The target, an Hpt domain-containing protein from Paracoccaceae: MGLDAFQEVVDLFFIEVEEALEALMHGPGLEAQLHFLKGAALNLGFTEFAALCQSGETMAAAGRPREVRLHLIRAAYGTARDHFLAEWEWRLAA

The starting binder, a nanobody: QVQLQESGGGVVGPGGSLRLACAFSGRSVSEFIPAWFRQTPGEERDFVAAIVGLAGYTSYGDFVEGRFTITRDNAKNTVNLQMNFLKPEDTADYYCAALEIDSNFRQTLYWGQGTQVTVSS

Predicted starting complex, target first:
């Protein structure tokens, strides 16, 4: 049962990502915040969320951080997280 | 396809150090959540360490007690485990593992063949 051993690291990862999401705001650090979130998203297969983070990172880098739609980014994360956890819990129960 | 090959195991005295390496081939280490496990005969594999994300978040089994450090080198396509202050209780086969989570959230766990660490008094 190798997947059980990864449960703690996956849980720690979600805590760190969700803290970064809560700290997400328009401002000078937005590009770096979105870069971090994009990288995290790809490790868990959150491709739609990662694409939104990438788009926002590019926009912030171009000097347009206030145009980044933070609500959409947060919503995409929530959708992906729910799907991931349903698959993760199903695999553990099987 | 991905293949994992461990190296660096051996015999060391108590209090000594060893550095394990796991070489990834076929695919990049960045596609996985890499980890180390260890196993003694007749027991289940114990979690030792994992590293995840671009920032390199780490988790360790309780028995590690700050003595081991996992690191990842994407350029060399390797994951390493620095093991310090080794105790006889650390004697085991050490396995590299890689967790893949694809875009459909399927999980696949790959294993290396193991490298023996022996801490003798």
């Amino acid at each position: 049962m190798g997947l059980d051993a990864f449960q703690e690291v996956v849980d720690l990862f979600f805590i760190e990502v969700e803290e970064a999401l809560e700290a997400l705001m328009h401002g000078p650090g937005l590009e770096a915040q979105l870069h971090f979130l994009k990288g995290a998203a790809l490790n868990l297969g959150f491709t739609e969320f990662a694409a939104l983070c990438q788009s926002g990172e590019t926009m912030a880098a171009a000097g347009r951080p206030r145009e980044v739609r933070l609500h959409l980014i947060r919503a995409a994360y929530g959708t992906a997280r729910d799907h991931f956890l349903a698959e993760w819990e199903w695999r553990l129960a099987a | 396809q991905v293949q994992l090959q461990e190296s660096g195991g051996g015999v060391v005295g108590p209090g000594g150090s060893l550095r394990l390496a796991c070489a990834f081939s076929g695919r990049s280490v960045s596609e996985f959540i890499p980890a180390w496990f260890r196993q003694t005969p007749g027991e289940e594999r114990d979690f030792v360490a994992a590293i995840v994300g671009l920032a390199g978040y780490t988790s360790y089994g309780d028995f590690v007690e700050g003595r081991f450090t996992i690191t990842r080198d994407n350029a060399k396509n390797t994951v390493n485990l620095q093991m310090n202050f080794l105790k006889p209780e650390d004697t085991a086969d050490y396995y590299c593992a890689a967790l893949e989570i694809d875009s459909n959230f399927r999980q696949t766990l790959y294993w290396g063949q193991g490298t023996q660490v022996t801490v003798s008094s």

The site is mostly helical. It combines hydrophobic target residues, including F6, V9, F13, F36, L44, F84 and W88, with polar N43, acidic E8, E16, E19 and E87, and basic R91. Numbering runs sequentially along each chain, without an antibody scheme.

All structures and binding effects here are computed, not measured. Each trial makes swaps in the best binder so far, which I call the reference. The starting nanobody cannot be placed reliably on the target.

Swapping Y to R at position 57, in CDR2, is expected to leave affinity about intact. An aromatic ring gives way to a positive charge, but neither version docks convincingly, so there are no contacts to compare. The reference stays.

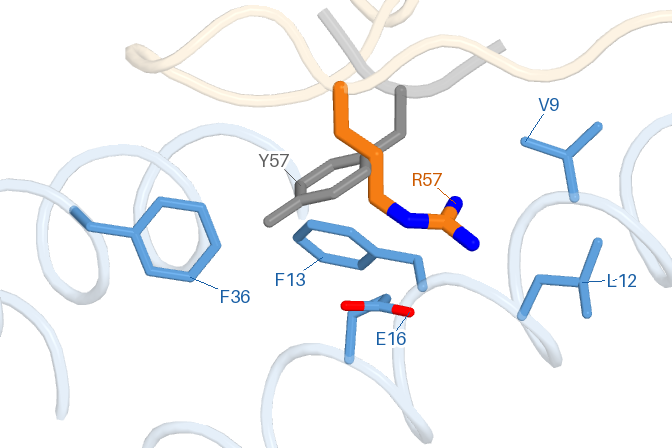
Y to R at position 57, old side chain gray and new orange, with target V9, L12, F13, E16 and F36 in blue. The close-ups each come from a single predicted structure, whose polar contacts are dashed; the text goes by what most predictions agree on, which may be fewer bonds.

Note that S to H at position 59, also in CDR2, is expected to leave the complex about as stable. The binding mode remains uncertain with the bulkier histidine, and S59 stays.

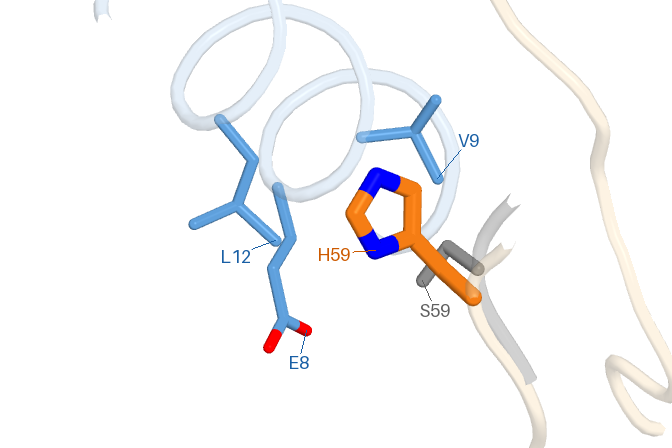
S to H at position 59, with target E8, V9 and L12.

Predicted affinity following F to M at position 105, in CDR3, turns out lower. The position may prefer a ring to a flexible chain, though there is no dependable pose to check that against. The swap is dropped.

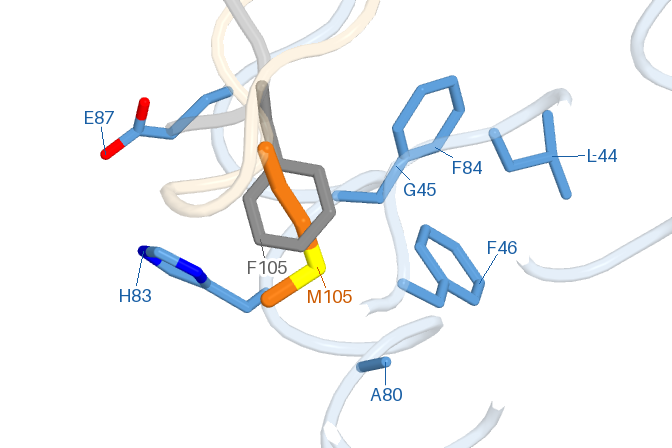
F to M at position 105, with target F46, H83 and F84.

Combining I to P at position 33, A to Y at position 50 and L to F at position 54 may make the binder less potent. Proline restricts the CDR1 backbone while CDR2 gains aromatic bulk. With the placement still unresolved, the cause is unclear, and none is kept.

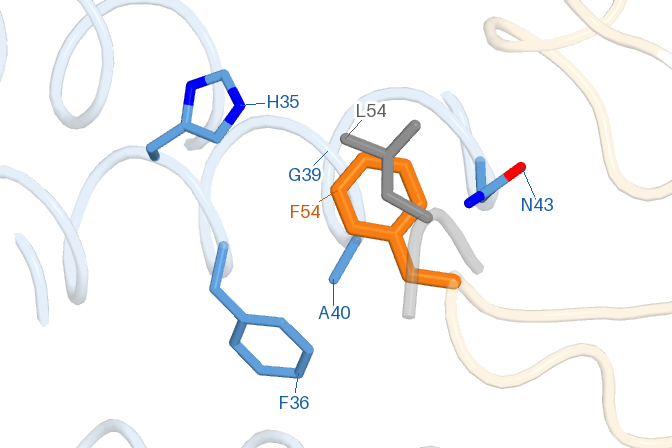
L to F at position 54, with target F36, G39 and N43.

It seems that Q to P at position 107, in CDR3, gives stronger predicted binding than the reference. The nanobody now takes a well-defined pose, with P107 against target L3 and R91. Proline may stiffen the loop in a useful shape while offering a nonpolar ring to pack with. This becomes the reference.

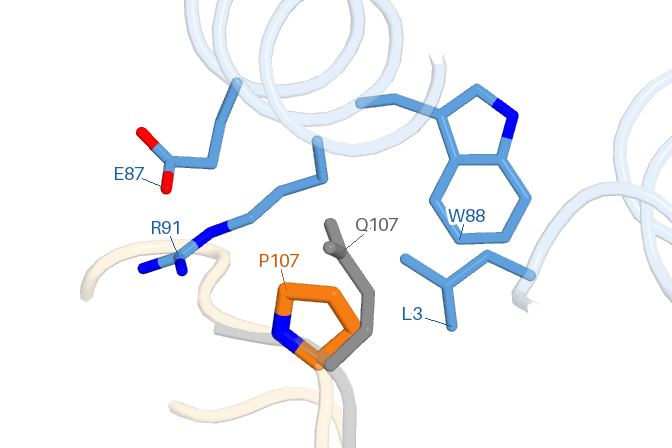
Q to P at position 107, with target L3, W88 and R91.

Together, I to Y at position 33, A to M at position 50 and I to L at position 101 are expected to lower affinity sharply. In the reference, binder I33 meets target F6, binder A50 meets target V9, and binder I101 sits against target L44 and F84. The variant has no reliable pose. Crowding of these hydrophobic contacts is plausible, but no single swap can be blamed, and all are dropped.

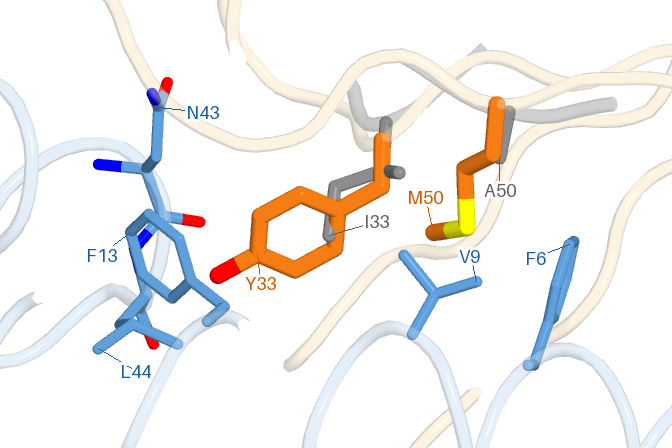
I to Y at position 33 and A to M at position 50, with target F6, V9 and L44.

D to S at position 102, in CDR3, is expected to weaken the complex greatly. Binder D102 only grazes target G45, so its contacts don't explain why the docking becomes uncertain. Perhaps the aspartate supports the loop's own shape. It stays.

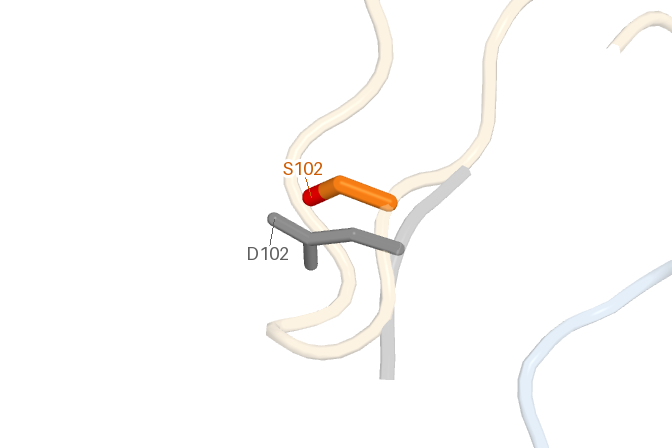
D to S at position 102, with no target residue near enough to draw.

Computed affinity following Y to R at position 57, now tried alongside P107, turns out about unchanged. The tyrosine lies against target E16 and F36, whereas arginine forms a salt bridge with E16 and leaves F36. The gain and loss may cancel, and the reference stands.

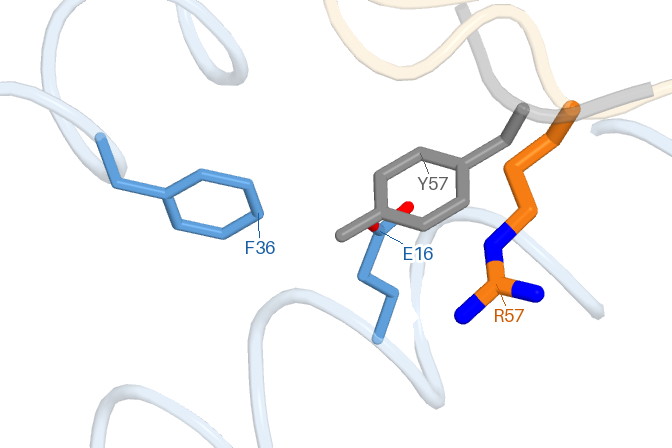
Y to R at position 57, with target E16 and F36.

A trial of I to V at position 33, Y to F at position 57 and D to A at position 102 is predicted to render the binder far less potent. The old residues touch target F6, E16, F36 and, marginally, G45, while the variant cannot be positioned with confidence. Losing binder D102 is a suspect, given the serine result, but it isn't isolated here. Nothing is kept.

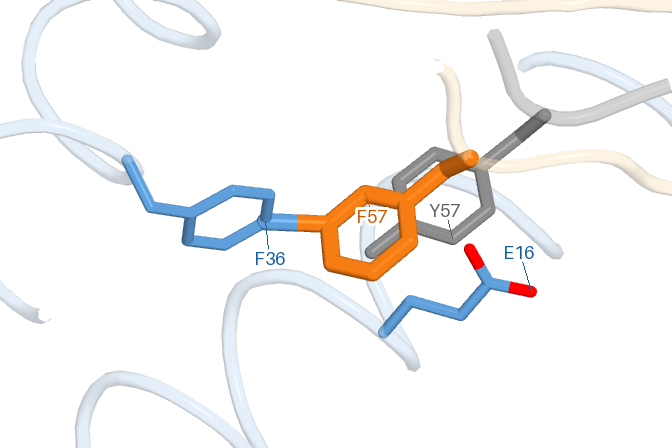
Y to F at position 57, with target E16 and F36.

The variant with F to L at position 32, L to I at position 99 and I to V at position 101 seems, as modelled, to bind less strongly. Beforehand, binder F32 brushes target N43, binder L99 rests on target F6 and W88, and binder I101 on target L44 and F84. Afterwards the pose is uncertain. All the swaps conserve hydrophobicity, which suggests that shape matters too. They are discarded.

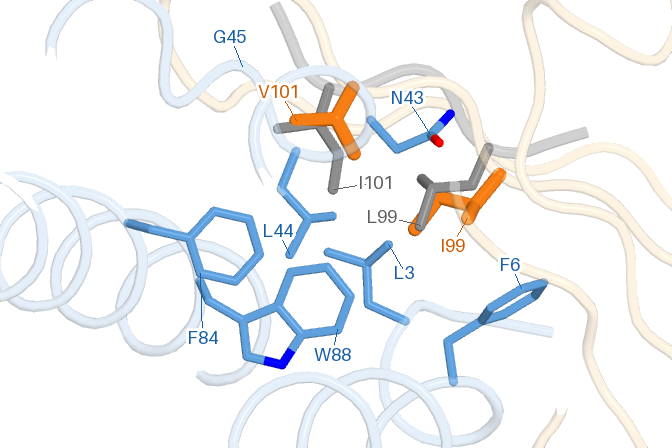
I to V at position 101 and L to I at position 99, with target F6, L44, F84 and W88.

Swapping L to M at position 54, A to L at position 55 and F to Y at position 105 is expected to raise affinity. In CDR2, binder M54 reaches target F36 and A40 as well as the G39 that leucine touches. Binder L55 adds target E16 to the existing F36 contact, and both new residues make backbone hydrogen bonds to E16. In CDR3, Y105 keeps target F46, A80, H83 and F84 but gives up G45 and E87. A better-seated CDR2 is a reasonable reading, though the credit can't be divided. All three enter the reference.

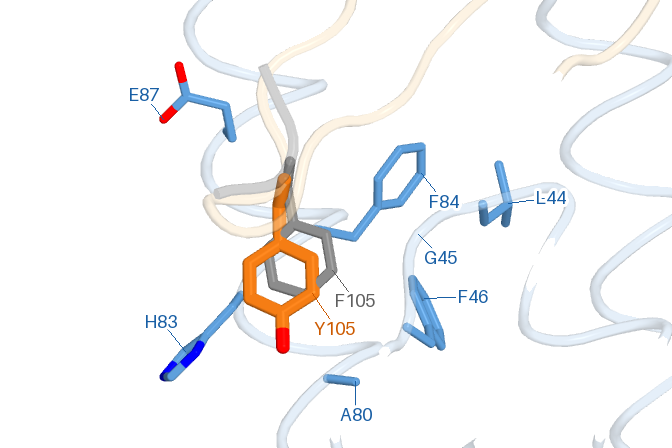
F to Y at position 105, with target F46, A80, H83 and F84.

Note that Y to R at position 57, on this reference, is expected to strengthen the complex greatly. Here the tyrosine touches only target L12. Arginine keeps that contact, lies along target E16 and forms a salt bridge with target E19. The preceding swaps may have changed its surroundings so that there is no packing on target F36 left to sacrifice. A swap that is neutral in one background can be valuable in another, and R57 is carried forward.

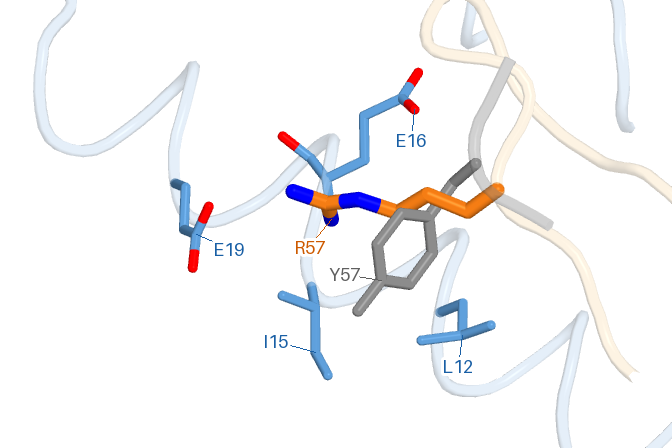
Y to R at position 57, with target L12, E16 and E19.

Predicted affinity following R to V at position 106, in CDR3, turns out much the same. Binder R106 leans on target E87 but sits near the like charge of target R91, while valine hardly reaches either. Relief from repulsion may offset the lost packing. R106 stays.

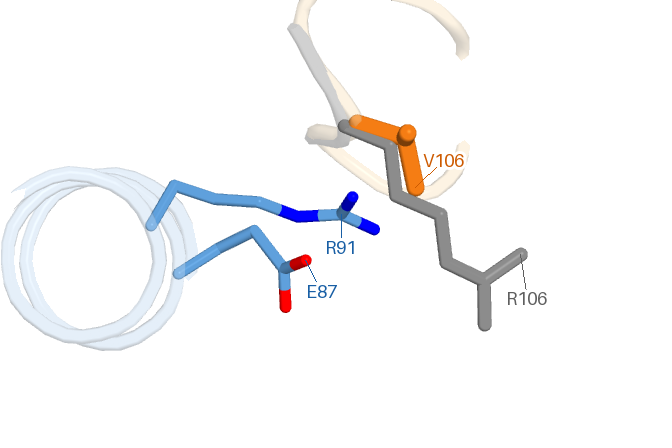
R to V at position 106, with target E87 and R91.

R to Y at position 57, Y to L at position 105 and L to V at position 109 together are predicted to render the binder much less potent. Binder Y57 hydrogen bonds to target E16 and touches F36, but the salt bridge to E19 is gone. Binder L105 loses target A80, and binder V109 trades target G2 for L3. The nanobody shifts, gaining framework contacts while its S30 and F32 lose their backbone hydrogen bonds to target N43. The new contacts apparently don't compensate, and the reference stands.

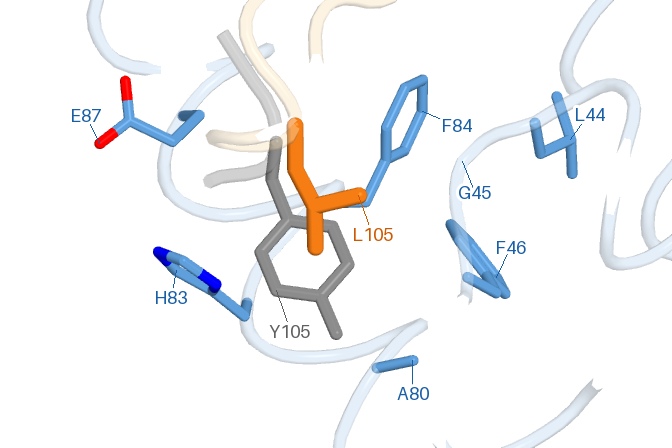
Y to L at position 105, with target F46, A80, H83 and F84.

It seems that V to L at position 52, in CDR2, gives far weaker predicted binding. Valine fits against target V9 and F13, and leucine keeps only F13. Despite gains elsewhere in CDR2, CDR1 loses its backbone hydrogen bonds to target N43 and its packing on target L44. The longer side chain may nudge the neighbouring loop out of place, and it is not kept.

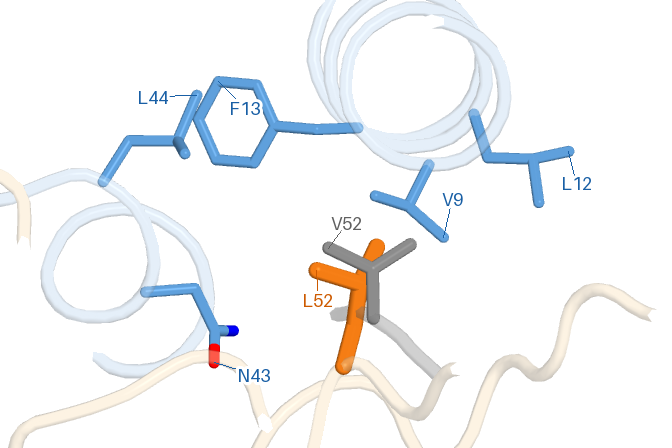
V to L at position 52, with target V9, F13, N43 and L44.

Y to L at position 105, on its own, is expected to lower affinity. Both residues touch target F46, A80, H83 and F84, so the contacts alone don't explain the drop. A flat ring probably fills this aromatic patch better, in line with the methionine trial. Y105 stays.

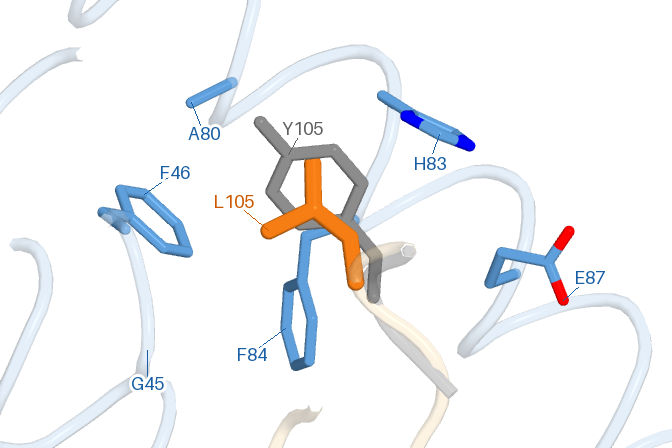
Y to L at position 105, with target F46, A80, H83 and F84.

I to R at position 101, in CDR3, is expected to weaken the complex severely. Isoleucine nestles against target L44 and F84, and with arginine no trustworthy pose emerges. A long, charged side chain is probably hard to accommodate on that greasy surface. The swap is dropped.

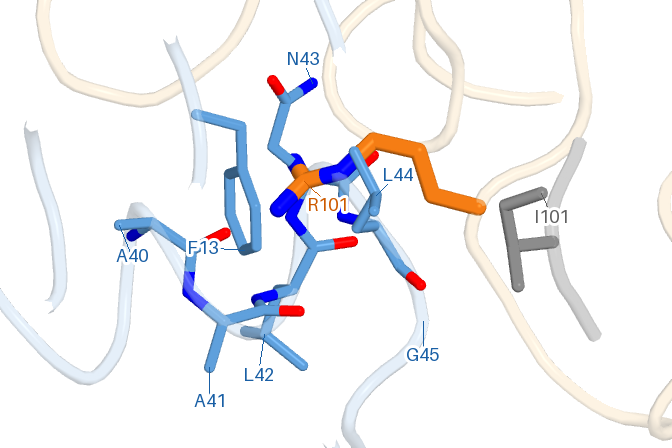
I to R at position 101, with the variant overlaid on the earlier pose and target F13, N43 and L44 drawn.

Modelled affinity following M to E at position 54 turns out lower. Glutamate keeps the packing on target F36, G39 and A40 and the backbone hydrogen bond to E16, but binder F32 loses its bond to target N43. The likely cost is a negative charge on a nonpolar patch near an acidic residue. M54 stays.

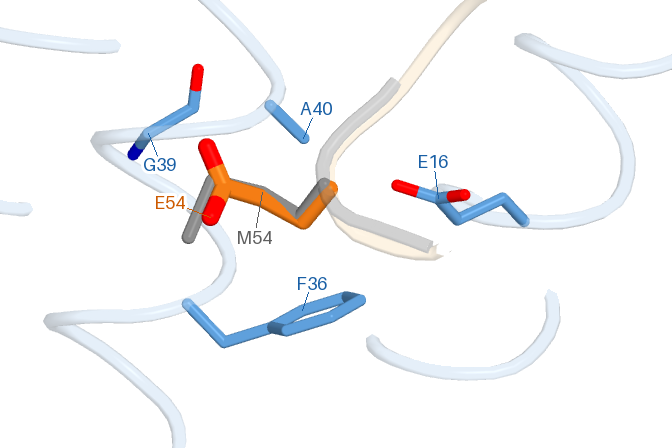
M to E at position 54, with target E16, F36, G39 and A40.

Y to V at position 105 is predicted to render the binder far less potent. Valine leaves the tyrosine's patch on target F46, A80, H83 and F84 and only skims R91. The pose moves, binder F32 and G53 lose their backbone hydrogen bonds to target N43, and binder I33 comes off target L44. Valine seems too short to anchor CDR3, and it is not kept.

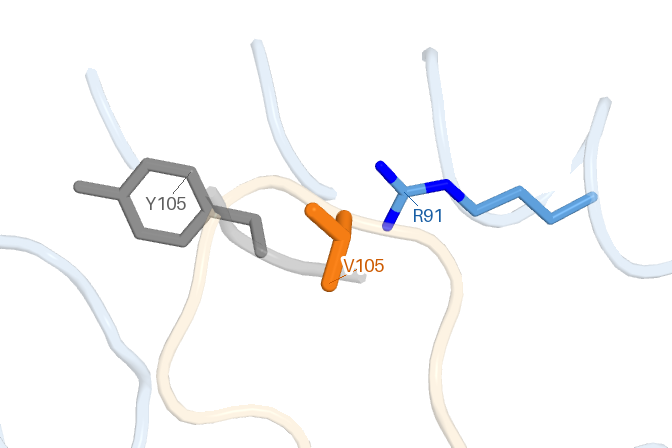
Y to V at position 105, with the old binder overlaid on the new pose and target R91 drawn.

The best design overall carries M54, L55, R57, Y105 and P107. It has a confidently modelled interface and is predicted to bind far better than the start.

Its sequence: QVQLQESGGGVVGPGGSLRLACAFSGRSVSEFIPAWFRQTPGEERDFVAAIVGMLGRTSYGDFVEGRFTITRDNAKNTVNLQMNFLKPEDTADYYCAALEIDSNYRPTLYWGQGTQVTVSS

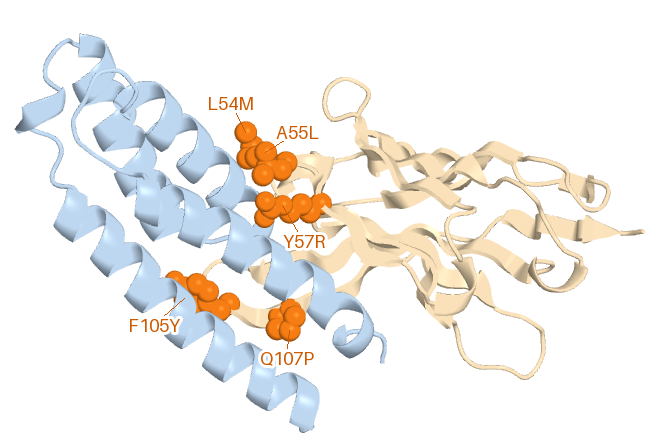
The whole final complex, target pale blue and binder pale orange, with side chains that differ from the start as orange spheres.

For this target, the predictions favor closely fitted hydrophobic contacts with a positive charge beside the acidic stretch. In the binder's CDR3, that means proline at 107, an aromatic ring at 105 facing target F46, H83 and F84, and the original L99, I101 and D102. Position 106 looks more forgiving.

In CDR2, they favor compact valine at 52 and nonpolar residues at 54 and 55 against target F36. With those in place, arginine at 57 can reach target E19. The backbone hydrogen bonds from binder S30, F32 and G53 to target N43 also look worth preserving, since several variants predicted to be weaker lose some of them.

The predictions argue against arginine at binder position 101, glutamate at 54, extra length at 52, a nonaromatic residue at 105 and replacing D102. Even conservative swaps among the hydrophobic contacts deserve caution.